# Side-chain preferences at a nanobody interface with cytochrome c

The surface covered by the binder is largely helical, mixing polar side chains with small nonpolar patches. It belongs to a cytochrome c from Vibrionales, and the binder is a nanobody (VHH) of 113 residues.

Target sequence: MKKLTIALLVALPAFASAQSSQDIIDTRQHSFSSIENKAEQLEEVLDKDKPDWTEVVTISEELAQHSTQLRALFPEGSSENSKAKKAIWEKPEKFNQLMMEMDQGFKDLYQASKRQDISAAKNGLEQAQDTCNSCHRSYRSRW

Starting nanobody: QVQLVESGGGLVQPGRSLRLSCAASGYTVSRAYTAWYRQAPGKQRELVASILINGLTLYADSVKGRFTISRDNGKNTVYLQMNSLKPEDTAVYYCNVPFFDYWGQGTQVTVSS

In silico complex, binder last:
Amino acid sequence: MKKLTIALLVALPAFASAQSSQDIIDTRQHSFSSIENKAEQLEEVLDKDKPDWTEVVTISEELAQHSTQLRALFPEGSSENSKAKKAIWEKPEKFNQLMMEMDQGFKDLYQASKRQDISAAKNGLEQAQDTCNSCHRSYRSRW
Amino acid sequence: QVQLVESGGGLVQPGRSLRLSCAASGYTVSRAYTAWYRQAPGKQRELVASILINGLTLYADSVKGRFTISRDNGKNTVYLQMNSLKPEDTAVYYCNVPFFDYWGQGTQVTVSS
């Protein structure tokens, strides 16, 4: 009778382990979704005759923060229940190069936004989006 | 202009606690990925703890269960609570927002008898 009660409580440790890996996977998926949504929003803001540069700077910083965070969100052991291709972990050099290129595009966008340089801002945003698309084609079945 | 100022280091005995502070200006900590690093003499700088934009926290294996990263959005400050300190935790501790690649002077933590 007492032994049966104890056995029920011991069965829970496995859920804590799976939850930790899933939190990382969910977070990187959210960061990619945030980048997509905020980049689309920023395209609309930059297409106005008189862009709101306070808004451009704010969105640009958010894009860059998500991009930088993503570089830390592919630790070993986070491929289970994930749609990211194993090549990310098995041959990480090209994947990491693409992530750095996207990150540099968003960095250039942020710097351009602080000096209100519309052409440089559009170029930085385009570079980051093109790199993100290349990464999707090479490494993603679903994020 | 982005600035990060670390404080709270000191000399402590093994098993004691310290709380480090990273006061930030020029960006908003609640919308940033922020991390604590440390560098012991003669060693490479290593990641200790990070707090993600959504508030998820990640830790190096060597500090997991002893250290806690947190942030106070009202003070625009990130903290590192360091419990059960060991001599191997002796290092200069830096906070960093990796996007800005800014490294201040850091704060020295020394754990010895």

Numbering is sequential along each chain and follows no antibody scheme. All structures and effects come from calculation, not from experiment. Each candidate is compared with the reference, the best design up to that point.

## 1. Leu56Ser

Leu56, in the binder's CDR2, rests against target Asp23 and Ile24. With serine in its place, predicted affinity falls. Ser56 only grazes target Thr27, and is probably too short and polar to cover the patch.

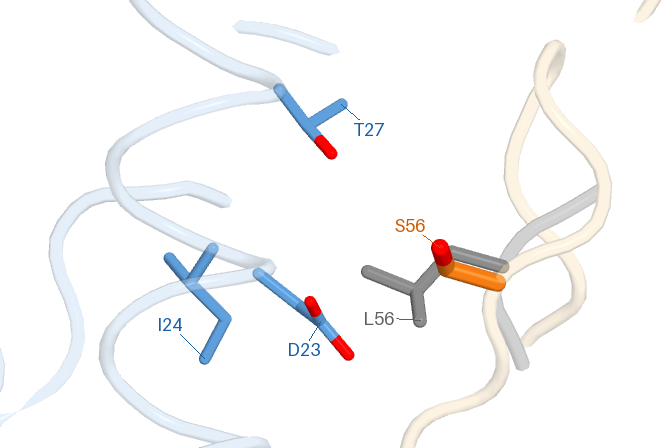
Leu56Ser near target Asp23, Ile24 and Thr27, with the old side chain gray, the new one orange and target residues blue. These views use one predicted model apiece and draw its polar contacts as dashes; some don't hold up in repeat predictions, and the text doesn't count them.

## 2. Tyr33Asn

Tyr33 in CDR1 lies against target Thr68, Gln69 and Ala72, and its backbone hydrogen-bonds to Gln65. The asparagine variant is strongly disfavored by the calculation. No reliable binding arrangement emerges, which suggests that the broad ring helps seat the binder.

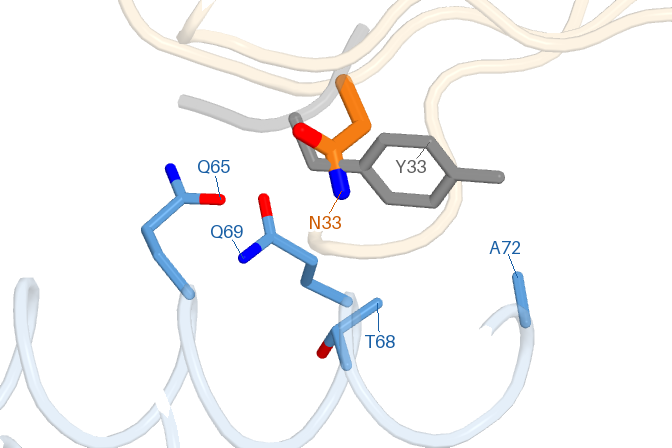
Tyr33Asn with target Gln65, Thr68, Gln69 and Ala72.

## 3. Thr28Tyr

Thr28 in CDR1 makes no persistent contact with the target. Predicted affinity is essentially unchanged by tyrosine, and the reference is kept. The larger side chain also finds no partner, and the loss of binder Tyr33's contact with target Thr68 has little apparent cost.

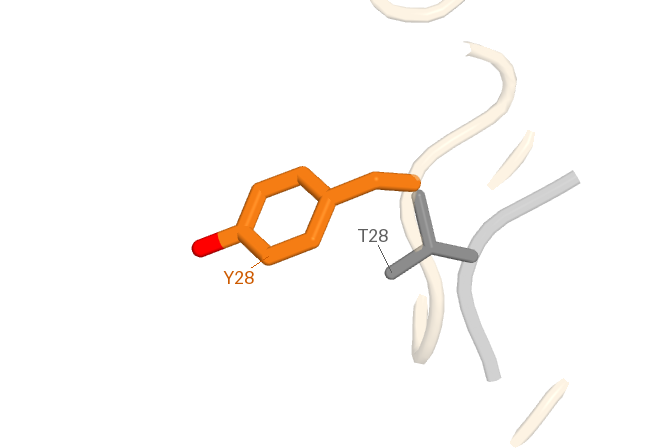
Thr28Tyr, with no target residue near enough to draw.

## 4. Tyr33His

Histidine puts a smaller ring where Tyr33 meets target Gln65, Thr68, Gln69 and Ala72. This candidate ranks lower. His33 retains only Gln69, and neighboring contacts rearrange, with binder Ile53 leaving target His66. The smaller, more polar ring probably cannot span the same stretch of helix.

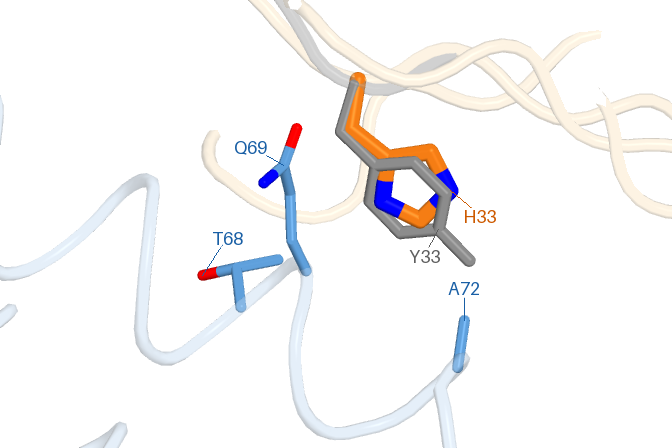
Tyr33His with target Thr68, Gln69 and Ala72, the old binder overlaid on the new pose.

## 5. Leu52Ile

Leu52 in CDR2 touches target Gln69. Its isomer, isoleucine, is expected to give a weaker binder. Ile52 adds target Leu73, but despite some gains elsewhere, the Tyr33 hydrogen bond to target Gln65 disappears, as do the binder's contacts with His66 and Tyr110. Branching close to the backbone may shift how the loops sit.

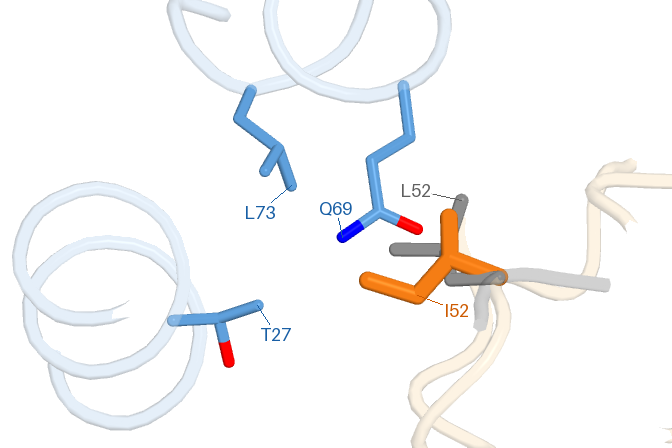
Leu52Ile with target Thr27, Gln69 and Leu73.

## 6. Phe99Leu

Phe99 in CDR3 sits among target Ala64, Thr68, Lys107 and Tyr110. Predicted affinity increases with leucine, and this candidate becomes the reference. Leu99 exchanges Thr68 for Gln65 while keeping the other partners, and binder Tyr27 gains a hydrogen bond to Gln65. A smaller hydrophobic side chain may let CDR1 and CDR3 settle more comfortably.

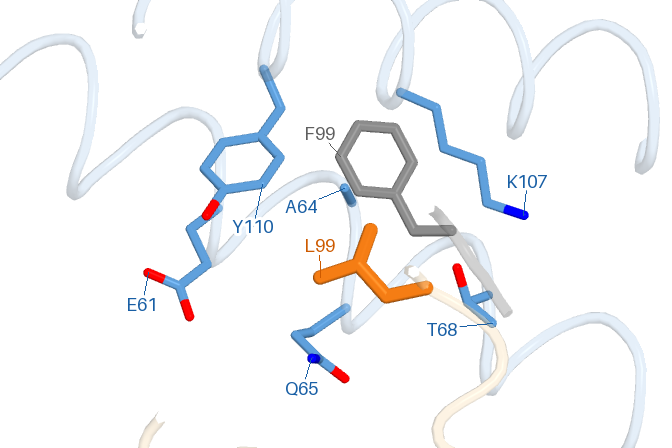
Phe99Leu with target Glu61, Ala64, Gln65, Thr68, Lys107 and Tyr110.

## 7. Thr34Met + Leu52Phe + Leu58Ile

In the current reference, Thr34 in CDR1 has no lasting target contact. In CDR2, Leu52 touches target Gln69 and Leu73, while Leu58 brushes Ile24 and Ala72. The combination is favored by the calculation, and all three mutations are carried forward.

Phe52 adds target Ala72, Ile58 settles against Ile24, and Met34 stays out of the interface. Binder Leu56 gains target Thr27, whereas Pro98 and Leu99 lose their packing against Thr68 and Tyr110, respectively. Fuller nonpolar coverage by CDR2 is a plausible cause, but this candidate cannot apportion the credit.

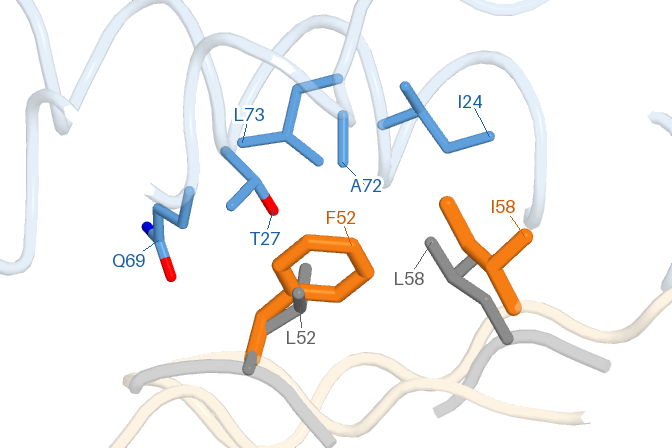
Leu52Phe and Leu58Ile with target Ile24, Thr27, Gln69, Ala72 and Leu73.

## 8. Phe100Leu

Phe100 in CDR3 leans on target Tyr110. With leucine, predicted affinity rises, giving a new reference. Leu100 only skims Tyr110, so the contacts do not explain the gain.

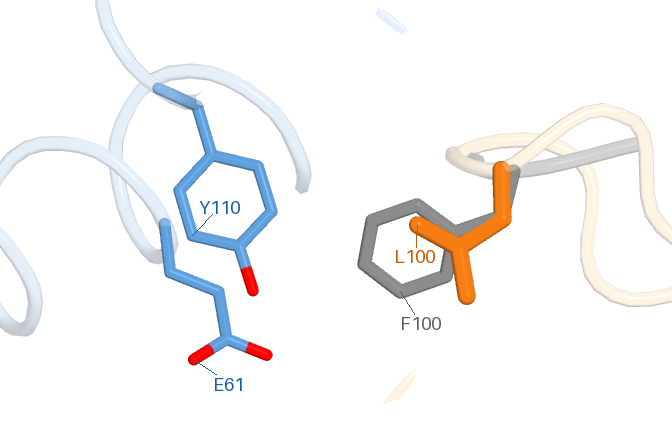
Phe100Leu with target Glu61 and Tyr110.

## 9. Tyr27Arg + Phe52Leu + Leu99Tyr

Binder Tyr27 in CDR1 hydrogen-bonds to target Gln65; Phe52 covers Gln69, Ala72 and Leu73; and Leu99 meets Ala64, Gln65 and Lys107. Together, the three replacements rank lower.

Arg27 forms a salt bridge with target Glu61, and Tyr99 hydrogen-bonds to the same residue while leaving Lys107. Leu52 loses Ala72, and binder Leu56 and Ile58 lose target Thr27 and Ile24, respectively. The new polar bonds, which must compete with water, may not repay the thinner CDR2 packing.

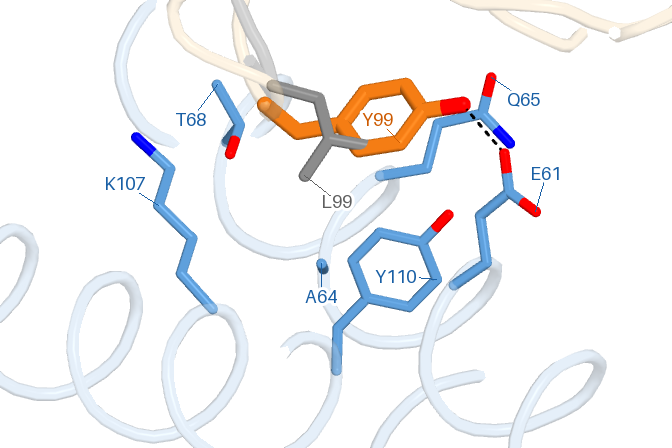
Leu99Tyr with target Glu61, Ala64, Gln65, Thr68, Lys107 and Tyr110.

## 10. Leu56Phe

Leu56 now contacts target Asp23, Ile24 and Thr27. Predicted affinity decreases when phenylalanine replaces it. Phe56 keeps the first two partners but loses Thr27. Taken with the serine result, this suggests that the patch suits a medium aliphatic side chain, with shape mattering alongside hydrophobicity.

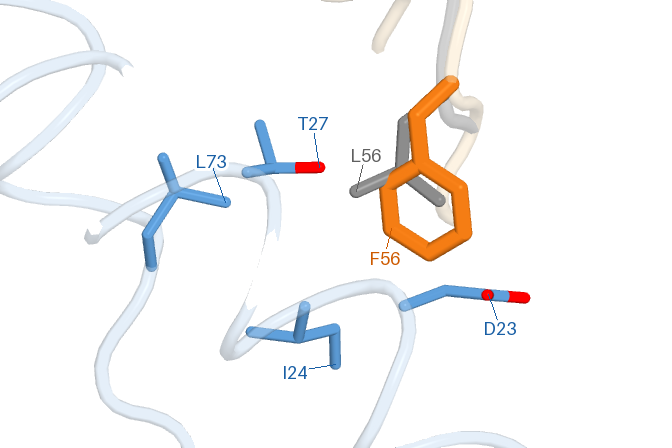
Leu56Phe with target Asp23, Ile24, Thr27 and Leu73.

## 11. Tyr27His + Tyr33Thr + Leu100Tyr

Binder Tyr27 and Tyr33 both hydrogen-bond to target Gln65, Tyr33 also lies along Thr68 and Gln69, and Leu100 lightly touches Tyr110. The triple mutant is expected to be a much weaker binder.

His27 has no stable partner, Thr33 scarcely reaches Gln65 and Gln69, and binder Ile53 loses its hold on target His66 and Gln69. Tyr100 does contact Tyr110 and hydrogen-bond to Glu61. Removal of the Tyr33 ring is a likely contributor, although the mutations are not separated here.

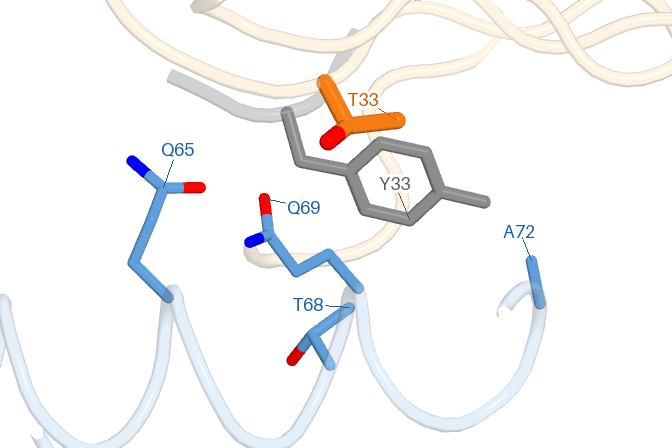
Tyr33Thr with target Gln65, Thr68, Gln69 and Ala72.

## 12. Tyr33Arg + Leu56Ala + Pro98Met

These mutations replace Tyr33 over target Gln65, Thr68 and Gln69, Leu56 over Asp23, Ile24 and Thr27, and CDR3's Pro98, which is in marginal contact with Thr68 and Lys107. Predicted affinity falls sharply. The complex cannot be modelled with confidence, so no new contacts can be assigned. Disturbing positions 33 and 56 together may remove too much support, and the part played by Met98 is unknown.

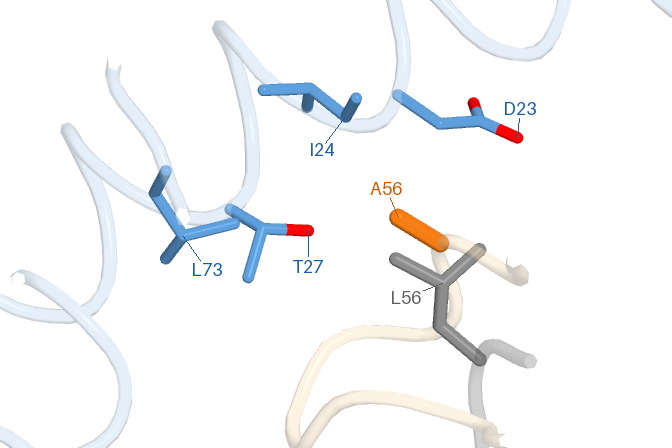
Leu56Ala with target Asp23, Ile24, Thr27 and Leu73.

## 13. Tyr33Arg

Here arginine alone replaces Tyr33, the partner of target Gln65, Thr68 and Gln69. The candidate ranks far lower. Arg33 hydrogen-bonds to the backbone of Thr68 and touches Gln69 and Ala72, but its own backbone no longer bonds to Gln65. Among other shifts, binder Ile53 loses target His66 and Leu99 loses Lys107. Like the shorter substitutes, a long, charged chain seems unable to reproduce tyrosine's broad, flat face.

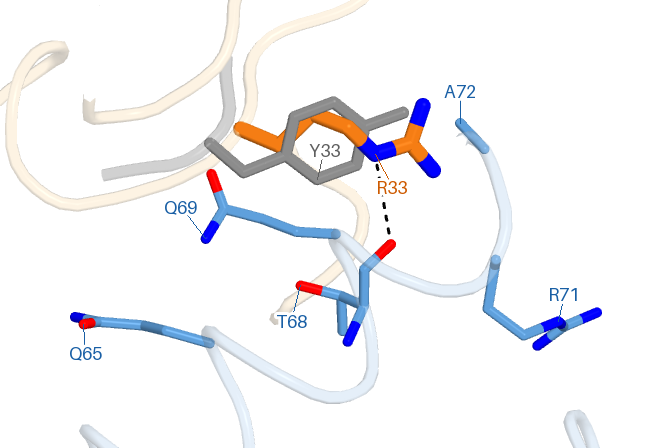
Tyr33Arg with target Gln65, Thr68, Gln69, Arg71 and Ala72.

## 14. Phe52Leu

Phe52, which covers target Gln69, Ala72 and Leu73, reverts to its starting residue. The calculation disfavors the reversion. Leu52 misses Ala72, and binder Leu56 loses target Thr27. This isolates a benefit of phenylalanine, which probably both fills the site and supports the neighboring CDR2 packing.

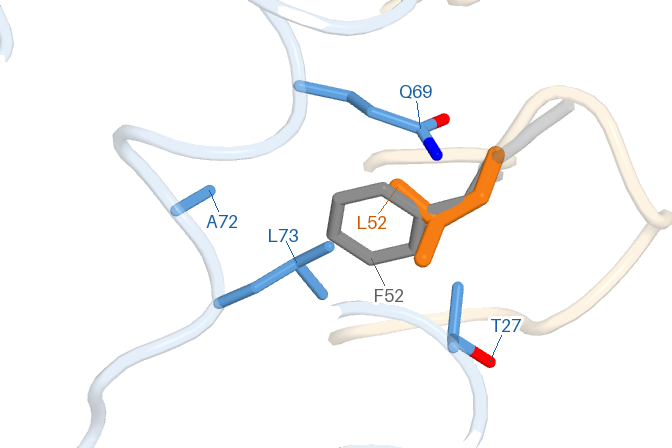
Phe52Leu with target Thr27, Gln69, Ala72 and Leu73.

## 15. Tyr27Glu

Glutamate replaces binder Tyr27, a hydrogen-bond partner of target Gln65. Predicted affinity decreases. Glu27 makes only a glancing contact with target Lys114, although binder Pro98 gains contacts with Thr68 and Lys107. The lost Gln65 bond may account for this, perhaps together with repulsion from target Glu61.

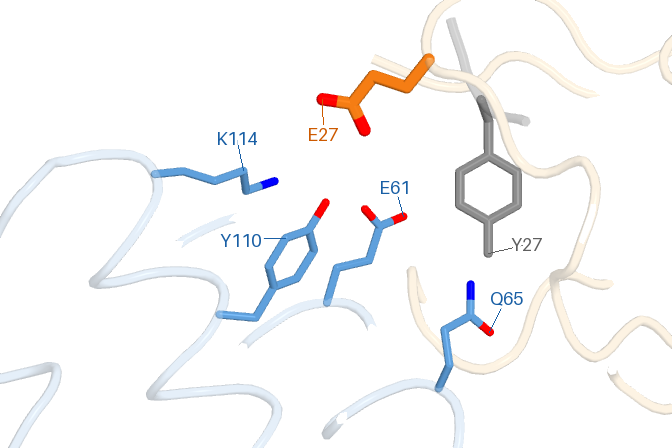
Tyr27Glu with target Glu61, Gln65, Tyr110 and Lys114.

## 16. Asn54Glu

Asn54 in CDR2 hydrogen-bonds to target Thr27. Glutamate ranks about level with it, and asparagine is retained. Glu54 lies against Thr27 and His30 and hydrogen-bonds to His30 and Gln69. The cost of partly burying a charge may offset these added interactions.

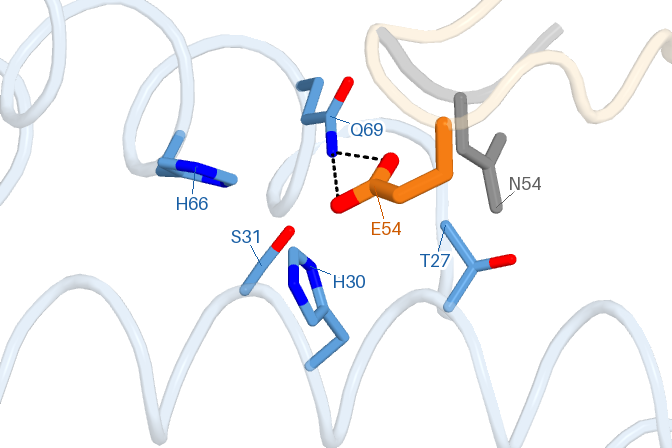
Asn54Glu with target Thr27, His30, Ser31, His66 and Gln69.

## The resulting design and what the target favors

The best design overall is candidate 8, which carries Thr34Met + Leu52Phe + Leu58Ile + Phe99Leu + Phe100Leu. It ranks far higher than the starting nanobody, and its interface is predicted with confidence.

Final nanobody: QVQLVESGGGLVQPGRSLRLSCAASGYTVSRAYMAWYRQAPGKQRELVASIFINGLTIYADSVKGRFTISRDNGKNTVYLQMNSLKPEDTAVYYCNVPLLDYWGQGTQVTVSS

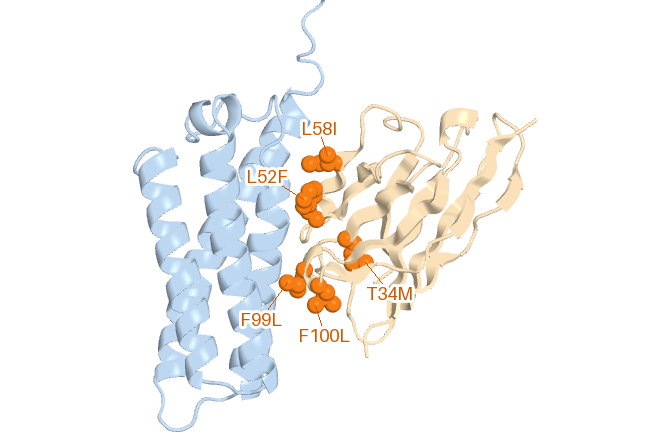
The final complex, with the target pale blue, the binder pale orange and side chains that differ from the start shown as orange spheres.

The predictions favor a binder centered on the target helix bearing Gln65, Thr68 and Gln69. Tyrosine at binder position 33 outranks every substitute tried there. Binder Tyr27 supplies another hydrogen bond to Gln65, while Ile53, which is never varied, contacts Gln65, His66 and Gln69 and bonds to Gln69 through its backbone.

Around this center, the calculations favor nonpolar side chains of particular shapes: phenylalanine at 52 over target Ala72 and Leu73, and leucine at 56 over Asp23, Ile24 and Thr27. In CDR3, leucine is preferred to phenylalanine both at 99, beside target Ala64 and Lys107, and at 100. Ile58 covers target Ile24, but its individual value, like that of Met34, is untested. Position 54 accepts asparagine or glutamate, and position 28 threonine or tyrosine.

The predictions argue against replacing Tyr33 with smaller or charged residues, placing an acid at 27, using isoleucine at 52, or putting serine or phenylalanine at 56. New hydrogen bonds and salt bridges bring no predicted gain in the candidates that give up established packing to form them.